# Engineering a nanobody against an Imm33 domain protein

The target is an immunity protein Imm33 domain-containing protein from Eubacteriales.

Target sequence: MNNFGFVLATKMLVDGKRKVRYMYHEETDNPQDSGWRFFCGDEDDEYVNNPDNIAIYDINTILDIDKSILPYLDSATGTAFEREDENSTFIVSPDFNPDGEEG

Starting nanobody, numbered sequentially rather than by an antibody scheme: QVQLQESGGGLVQAGGSLRLSCAASGSTRGILLMDWDRQAPGKQRELVATILDDGKIDYADSVKGRFTISRDNAKNTVYLQMNSLKPEDTAVYYCNAMQVLRIGRAKNYWGQGTQVTVSS

Here is the predicted structure of the unmutated complex.
């Protein structure tokens, strides 16, 4: 168990070695879970609603793919970042809703 | 929803063995991780063992070499084989499952716990 905790990401991001275009930090009730979630931006709704497409990763797996996320990893829970493409700077996402997928 | 039922606890003398079971029922698709935690009276709950859906396993240092976590996917059941038990292993043991049906909605479920008491 590392001190950061594990992260969730789509298999599209990790298996495809694709840069991060959306990420957010949510509260968790499992101490091993960092609360960080990563997406490459090409995932459609059907993809992200299939649990077979989601997996647990070490943060260093994501960092080995995309080091540009590093400055954001100390952000508080409840923050989200997005960018238009892999060459753009991340901005704070104004429409983050951690409970929205239930609704 | 996921429901977890622990069993296999009891009273055993130091040096003995017990096997805990955690049966998951209900909507069990998307379980990415199952844990055993324990809590002794007056202490914080601590992680004992973890098994991921890809088979990766990790243990707390205090139980390495003595405890073994395993899984039977056909039965949605996780086991904790506890050998060489010590009085300091006395605790309520809880099973936890983390279900992710979509990213951004991880839910953790816990069982009610099973008591393990190791007498000297």
């Amino acid at each position: 168990m590392n001190n950061f905790g594990f992260v969730l990401a789509t298999k599209m991001l990790v298996d495809g070695k694709r840069k991060v275009r959306y990420m957010y930090h949510e509260e968790t009730d499992n101490p091993q879970d960092s609360g960080w979630r990563f997406f490459c931006g090409d995932e459609d709704d059907e993809y992200v609603n299939n649990p077979d497409n989601i997996a647990i990763y070490d943060i260093n797996t994501i960092l080995d793919i995309d080091k540009s996320i590093l400055p954001y990893l100390d952000s508080a829970t409840g923050t989200a970042f997005e960018r238009e493409d892999e060459n753009s700077t991340f901005i704070v996402s104004p429409d983050f809703n951690p409970d929205g997928e239930e609704g | 929803q996921v429901q977890l039922q622990e069993s296999g606890g009891g009273l055993v003398q130091a040096g003995g063995s017990l096997r805990l079971s955690c049966a998951a029922s209900g909507s069990t698709r998307g379980i990415l991780l199952m844990d055993w935690d324990r809590q002794a009276p007056g202490k914080q709950r601590e992680l004992v063992a973890t098994i991921l859906d890809d088979g990766k396993i990790d243990y707390a240092d205090s139980v390495k070499g003595r405890f073994t976590i395993s899984r039977d996917n056909a039965k949605n059941t996780v086991y904790l084989q506890m050998n060489s038990l010590k009085p300091e292993d006395t605790a309520v043991y809880y099973c936890n499952a983390m279900q992710v049906l979509r990213i951004g909605r991880a839910k953790n479920y816990w069982g009610q716990g099973t008591q393990v008491t190791v007498s000297s």

The structures and binding changes described here are computed predictions for each variant, not measurements.

## Round 1

The binder substitutions L32→Q/N108→R are predicted to weaken binding greatly. In the parent, L32 of CDR1 packs against target A55 and I56, while N108 of CDR3 hydrogen-bonds to target D29 and N30. The variant cannot be placed reliably on the target. Polar glutamine may suit the hydrophobic patch poorly, and arginine may be too long to replace asparagine. The starting design remains the parent.

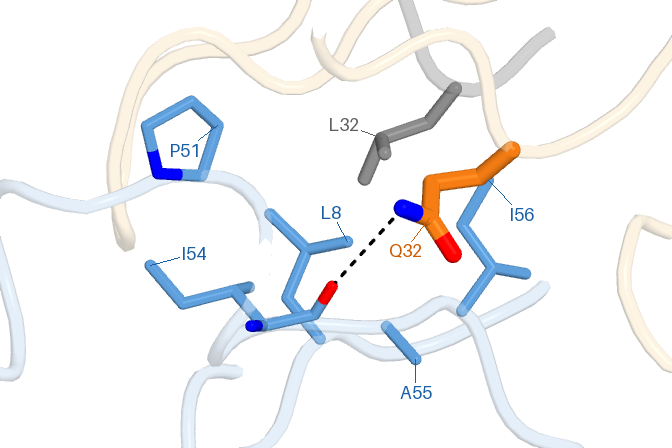
L32→Q, with the old side chain gray, the new one orange, and target residues including A55 and I56 blue. Here and below, any dashes link polar atoms that lie close in one sampled model; a bond that most other predictions lack is treated as absent in the text.

## Round 2

R29→G/L33→A/R102→L/R105→D is predicted to be very harmful. The parent's R29 forms a salt bridge with target D52, R102 hydrogen-bonds to target N49, and R105 pairs with target E102. Its L33 rests on target F6 and I56. No dependable complex emerges, perhaps because a hydrophobic contact shrinks while positive charge is withdrawn from an acidic target.

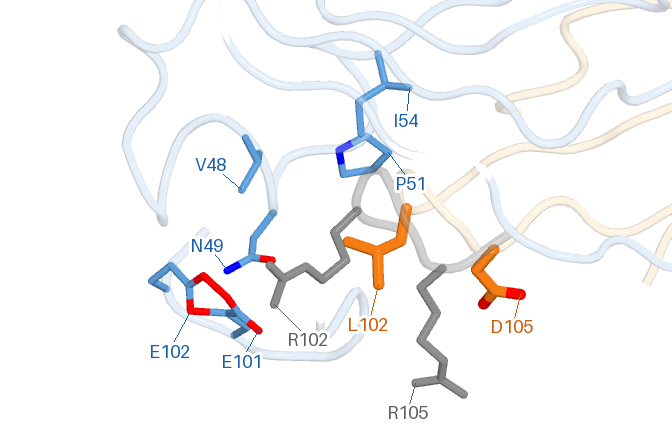
R102→L/R105→D, with target N49, E101 and E102.

## Round 3

L32→F/L101→M is predicted to destabilize the complex. Phenylalanine keeps binder position 32 hydrophobic, but its rigid ring may fit target A55 and I56 less well. The parent's L101, in CDR3, only grazes target residues 48 to 51. The new contacts are uncertain, and neither substitution can be blamed alone.

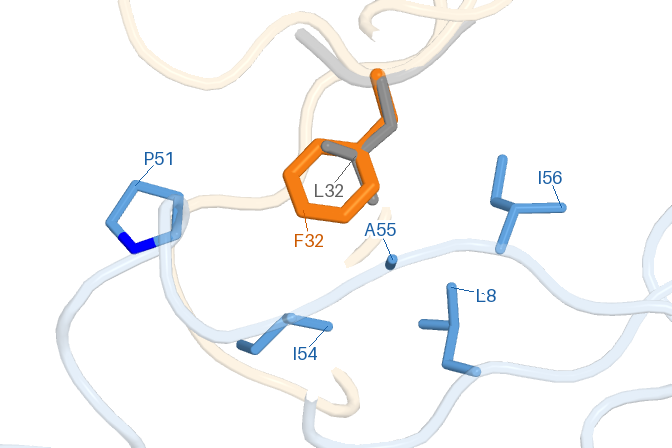
L32→F, with target I54, A55 and I56.

## Round 4

For L32→Y/L33→R/R102→K/N108→W, the prediction is much weaker binding. The parent's two CDR1 leucines share target I56, and arginine would bring a charge to that nonpolar surface. Tryptophan is also unlikely to reproduce the hydrogen bonds from binder N108 to target D29 and N30. Without a reliable structure, both explanations are tentative.

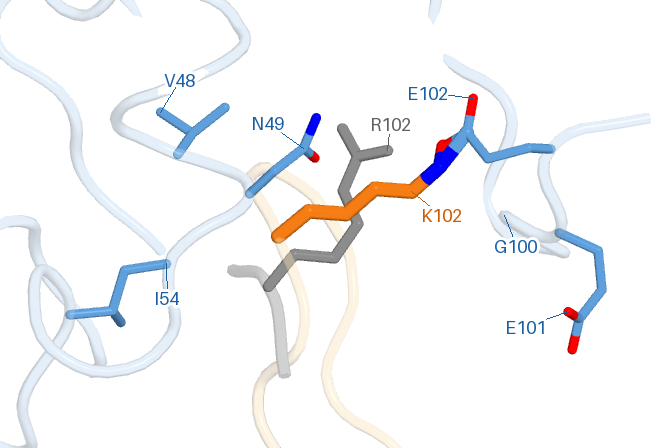
R102→K, with target V48, N49 and E101.

## Round 5

G30→L/L33→D/D35→E/N96→D is predicted to destabilize the complex severely. Binder G30 and N96 make little contact in the parent, whereas L33 covers target F6 and I56, and D35 hydrogen-bonds to target Q32. The variant's placement is unresolved. Burying aspartate in place of leucine is probably costly, and the longer glutamate may misalign the hydrogen bond.

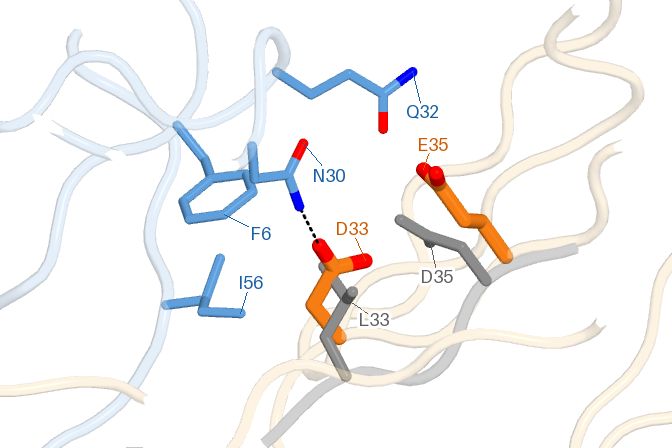
L33→D/D35→E, with target F6, Q32 and I56.

## Round 6

A large loss of binding is predicted for L33→F/G104→S. The parent's L33 meets target F6 and I56, and the backbone of its G104, in CDR3, hydrogen-bonds to target Y24. Phenylalanine may crowd the first site, or serine's hydroxyl may be poorly accommodated at the second. The modelled complex is too uncertain to tell.

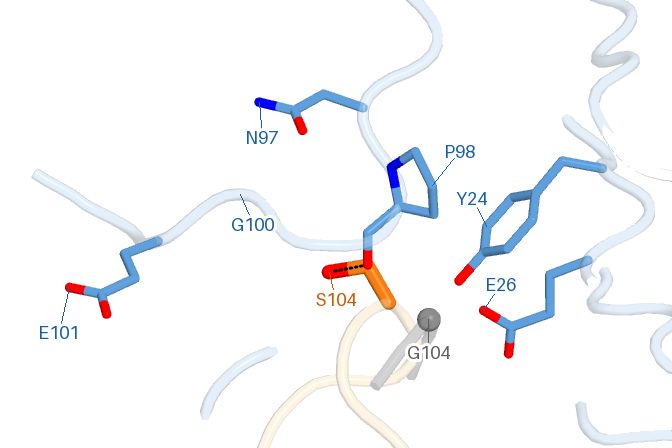
G104→S, with target Y24, E26 and P98.

## Round 7

L32→F/T50→S is predicted to be very harmful. Binder T50, in CDR2, hydrogen-bonds to target Q32, and serine keeps its hydroxyl but lacks its methyl group. This pair fares worse than the one containing L32→F in round 3, hinting that the methyl matters, although there is no trustworthy structure to show how.

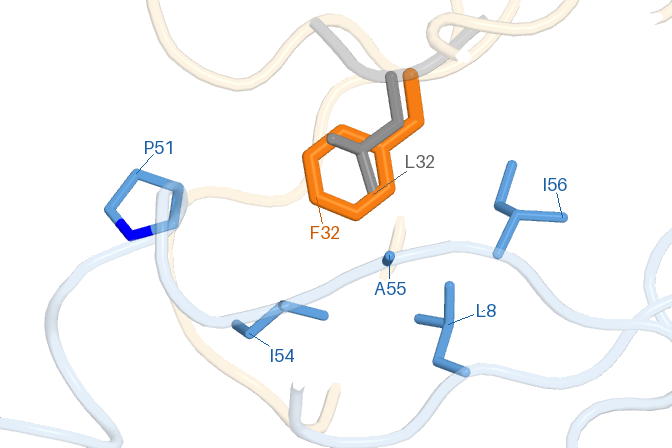
L32→F, with target L8, A55 and I56.

## Round 8

L33→S/D58→Y is predicted to weaken binding. The parent's D58, in CDR2, only brushes target M1, so the likelier cause is that small, polar serine cannot replace leucine against target F6 and I56. How the variant would dock is unclear.

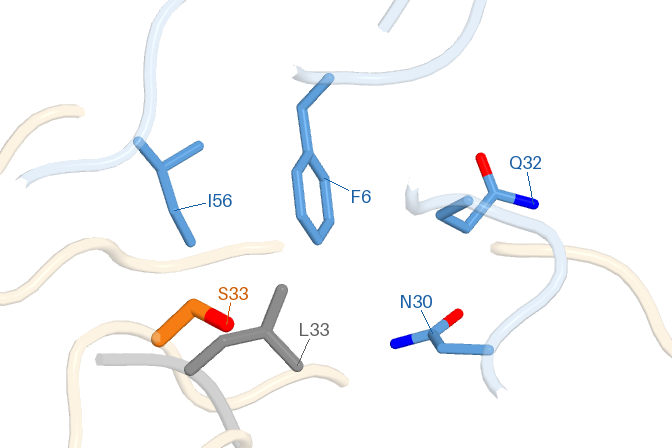
L33→S, with target F6 and I56.

## Round 9

G104→A/R105→H is predicted to strengthen binding greatly. Where glycine offered a backbone hydrogen bond to target Y24, alanine nestles among target L8, R37, F39 and I54 and makes a backbone hydrogen bond to R37. Histidine gives up arginine's salt bridge to target E102, takes over the backbone bond to target Y24, and hydrogen-bonds to target E26.

The backbone of binder A106 also gains a bond to target E26, while binder V100 and I103 lose their packing against target L8. CDR3 thus appears to shift, seating a methyl group in a largely hydrophobic pocket. The credit belongs to the pair, and this variant becomes the parent.

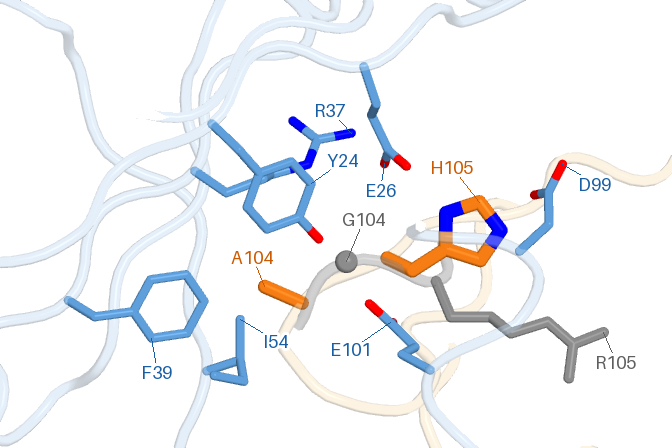
G104→A/R105→H, with target Y24, E26, R37, F39 and I54.

## Round 10

L33→V/I103→L is predicted to be harmless, with no clear gain. The shorter valine keeps target F6 but loses target I56, which binder M98 also releases. Leucine at 103 trades packing against target F39 for target V48 and preserves the backbone bonds to target Y24 and V48. Both sites seem to tolerate these aliphatic exchanges, but the parent is retained.

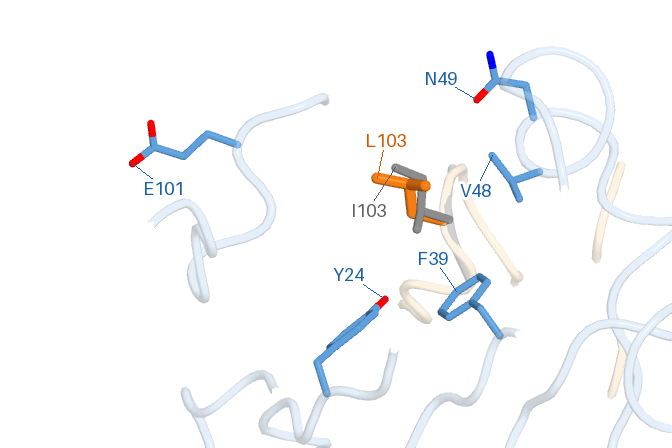
I103→L, with target Y24, F39 and V48.

## Round 11

R29→K/L32→Y is predicted to destabilize the complex strongly. The parent's R29 hydrogen-bonds to target N50 and lies against target P51, and lysine at least preserves its charge. No reliable arrangement is found, but an aromatic ring facing target A55 and I56 again accompanies a loss, which casts suspicion on the tyrosine.

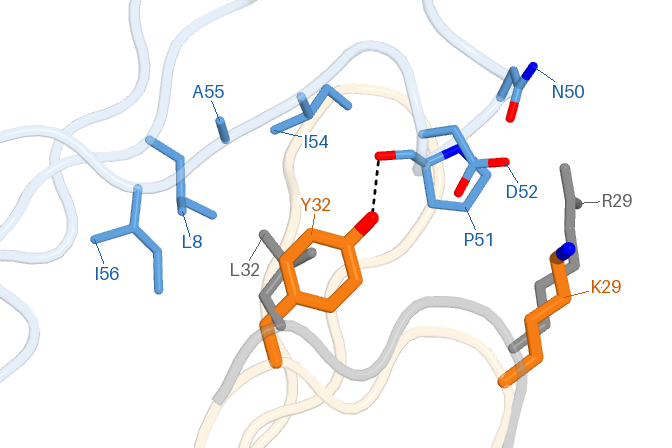
R29→K/L32→Y, with target N50, P51, A55 and I56.

## Round 12

R29→F/I103→M is predicted to be helpful. Phenylalanine loses the hydrogen bond to target N50 but stays against target P51. Methionine keeps isoleucine's backbone bonds and extends its packing from target F39 to target Y22 and V48, plausibly because an unbranched, flexible chain reaches farther. Binder N96 also gains a hydrogen bond to target N30. Both substitutions pass into the new parent.

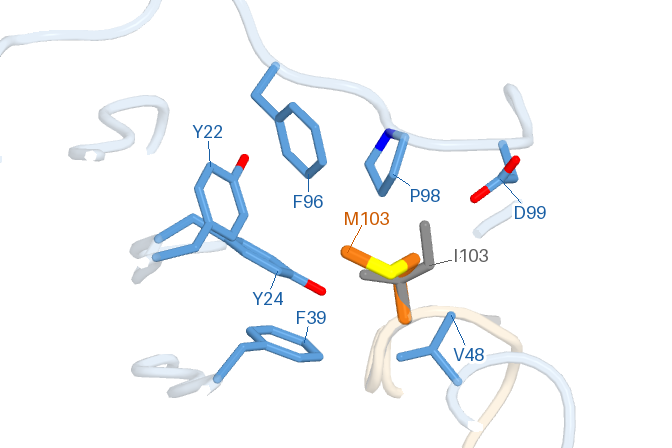
I103→M, with target Y22, Y24, F39 and V48.

## Round 13

Weaker binding is predicted for F29→L/L32→N. Leucine at 29 maintains the contact with target P51, whereas asparagine at 32 keeps target I56 but loses target A55. Poorer nonpolar coverage of this target strand is the likely cost.

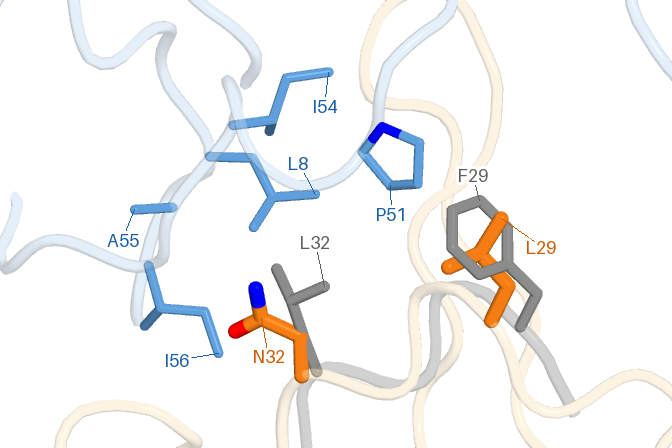
F29→L/L32→N, with target P51, A55 and I56.

## Round 14

L101→F/A106→K is predicted to be very harmful. The parent's L101 scarcely reaches target V48, and its A106 binds target E26 through the backbone. Although lysine might seem to complement that acidic residue, the variant has no well-defined binding mode. Added bulk at either position may disturb the seating of CDR3.

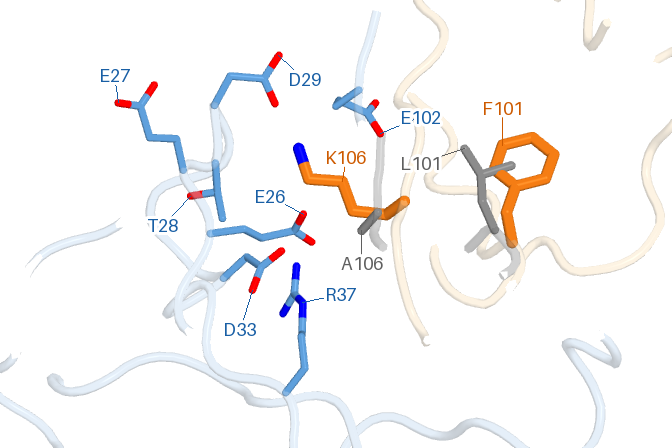
L101→F/A106→K, with target E26, D33 and R37.

## Round 15

F29→N/L52→I/I57→T/L101→G is predicted to stabilize the complex. Asparagine at 29 largely gives up target P51, and glycine at 101, like leucine, hardly meets target V48. In CDR2, isoleucine at 52 preserves packing against target I56, and position 57 has no persistent contact before or after.

Elsewhere, binder L32 gains target I54 and binder N108 gains a hydrogen bond to target D29, while binder V100 loses target P51. The substituted residues' own contacts do not explain the improvement, which may be indirect. This variant becomes the parent.

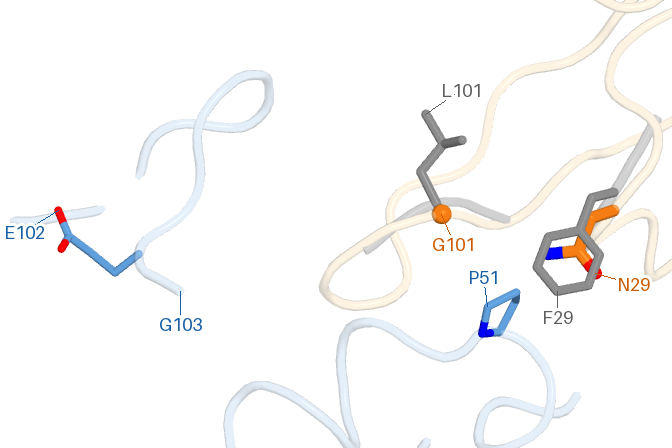
F29→N/L101→G, with target P51, E102 and G103.

## Round 16

L32→Y/L33→S/D35→W/V100→M is predicted to weaken binding sharply. In the parent, L32, L33 and V100 together cover target F6 and I54 to I56, while D35 hydrogen-bonds to target N30 and Q32. The variant cannot be positioned with confidence, possibly because both the hydrophobic patch and the polar site are disrupted.

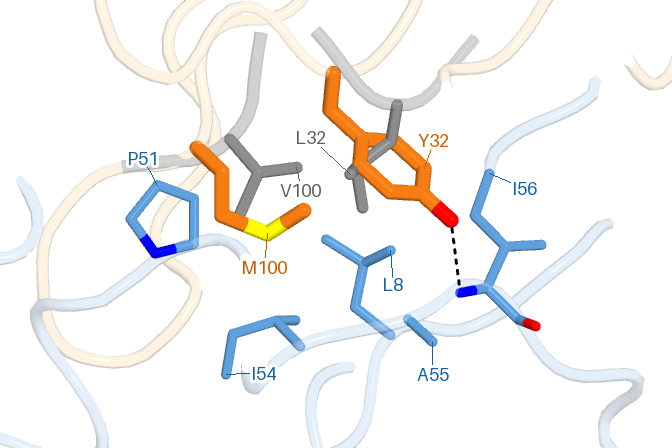
L32→Y/V100→M, with target I54, A55 and I56.

## Round 17

L32→G/T50→Y/R102→I/A106→V is predicted to be harmful. Glycine surrenders nearly all contact with target I54 to I56. Tyrosine loses the hydrogen bond to target Q32, as does binder D35, and isoleucine touches target N49 without hydrogen-bonding to it. Valine adds packing against target L8 and R37, and binder V100 gains target L8 and P51, but these gains apparently fail to compensate.

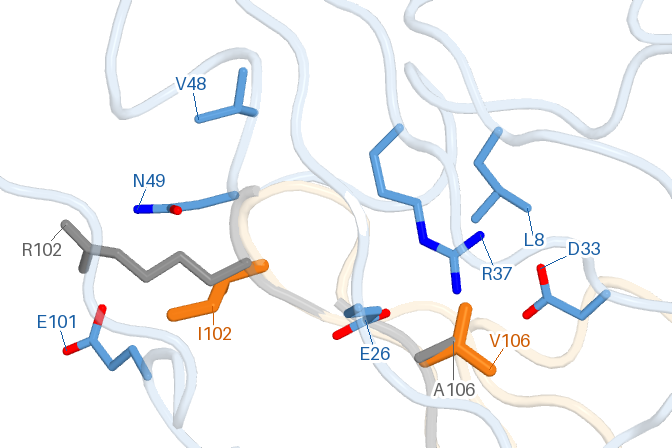
R102→I/A106→V, with target L8, E26, R37 and N49.

## Round 18

G30→R/D35→H is predicted to destabilize the complex greatly. Arginine packs against target P51, which glycine only skimmed, but histidine loses aspartate's hydrogen bonds to target N30 and Q32. Binder L32 also slips off target I54. A short carboxylate probably suits the two target amides better than an imidazole ring does. The parent is kept.

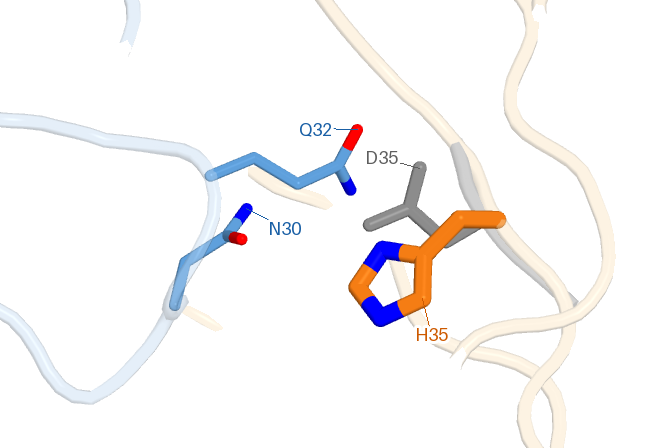
D35→H, with target N30 and Q32.

## The resulting design

The best design is that of round 15, which is predicted to bind much more strongly than the starting nanobody. It carries R29→N/L52→I/I57→T/L101→G/I103→M/G104→A/R105→H.

Final sequence: QVQLQESGGGLVQAGGSLRLSCAASGSTNGILLMDWDRQAPGKQRELVATIIDDGKTDYADSVKGRFTISRDNAKNTVYLQMNSLKPEDTAVYYCNAMQVGRMAHAKNYWGQGTQVTVSS

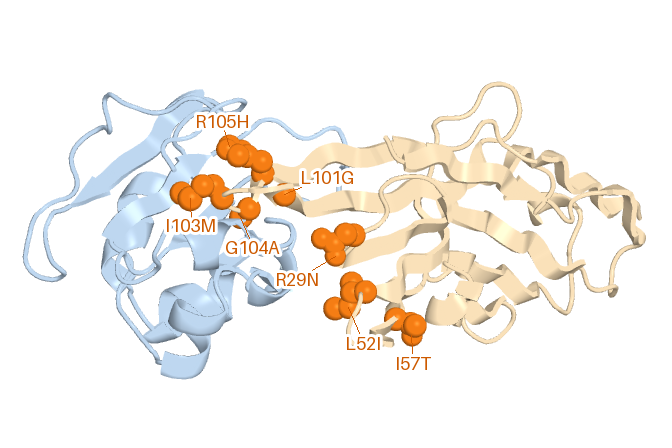
The final complex, with the target pale blue, the binder pale orange and side chains that differ from the start as orange spheres.

## What this target wants from a binder

Because substitutions were always tested in groups, preferences at single positions are inferences. In CDR3, the predictions favor a flexible hydrophobic residue at 103 against target Y22, F39 and V48, alanine at 104 among target L8, R37, F39 and I54, and histidine at 105 beside target Y24 and E26. Backbone hydrogen bonds from binder positions 103 to 106 anchor this stretch.

They also favor aliphatic coverage of target F6 and I54 to I56, supplied by binder L32, L33, I52, M98 and V100. The target loop bearing D29, N30 and Q32 is best matched by short polar side chains: binder D35, T50, N96 and N108. Binder positions 29 and 101 appear to need little direct contact.

The predictions argue against aromatic residues, polar residues or glycine at binder position 32, and against charged, very small or aromatic residues at 33. Replacing D35 or T50, or putting a bulky side chain at 108, also consistently accompanies weaker predicted binding.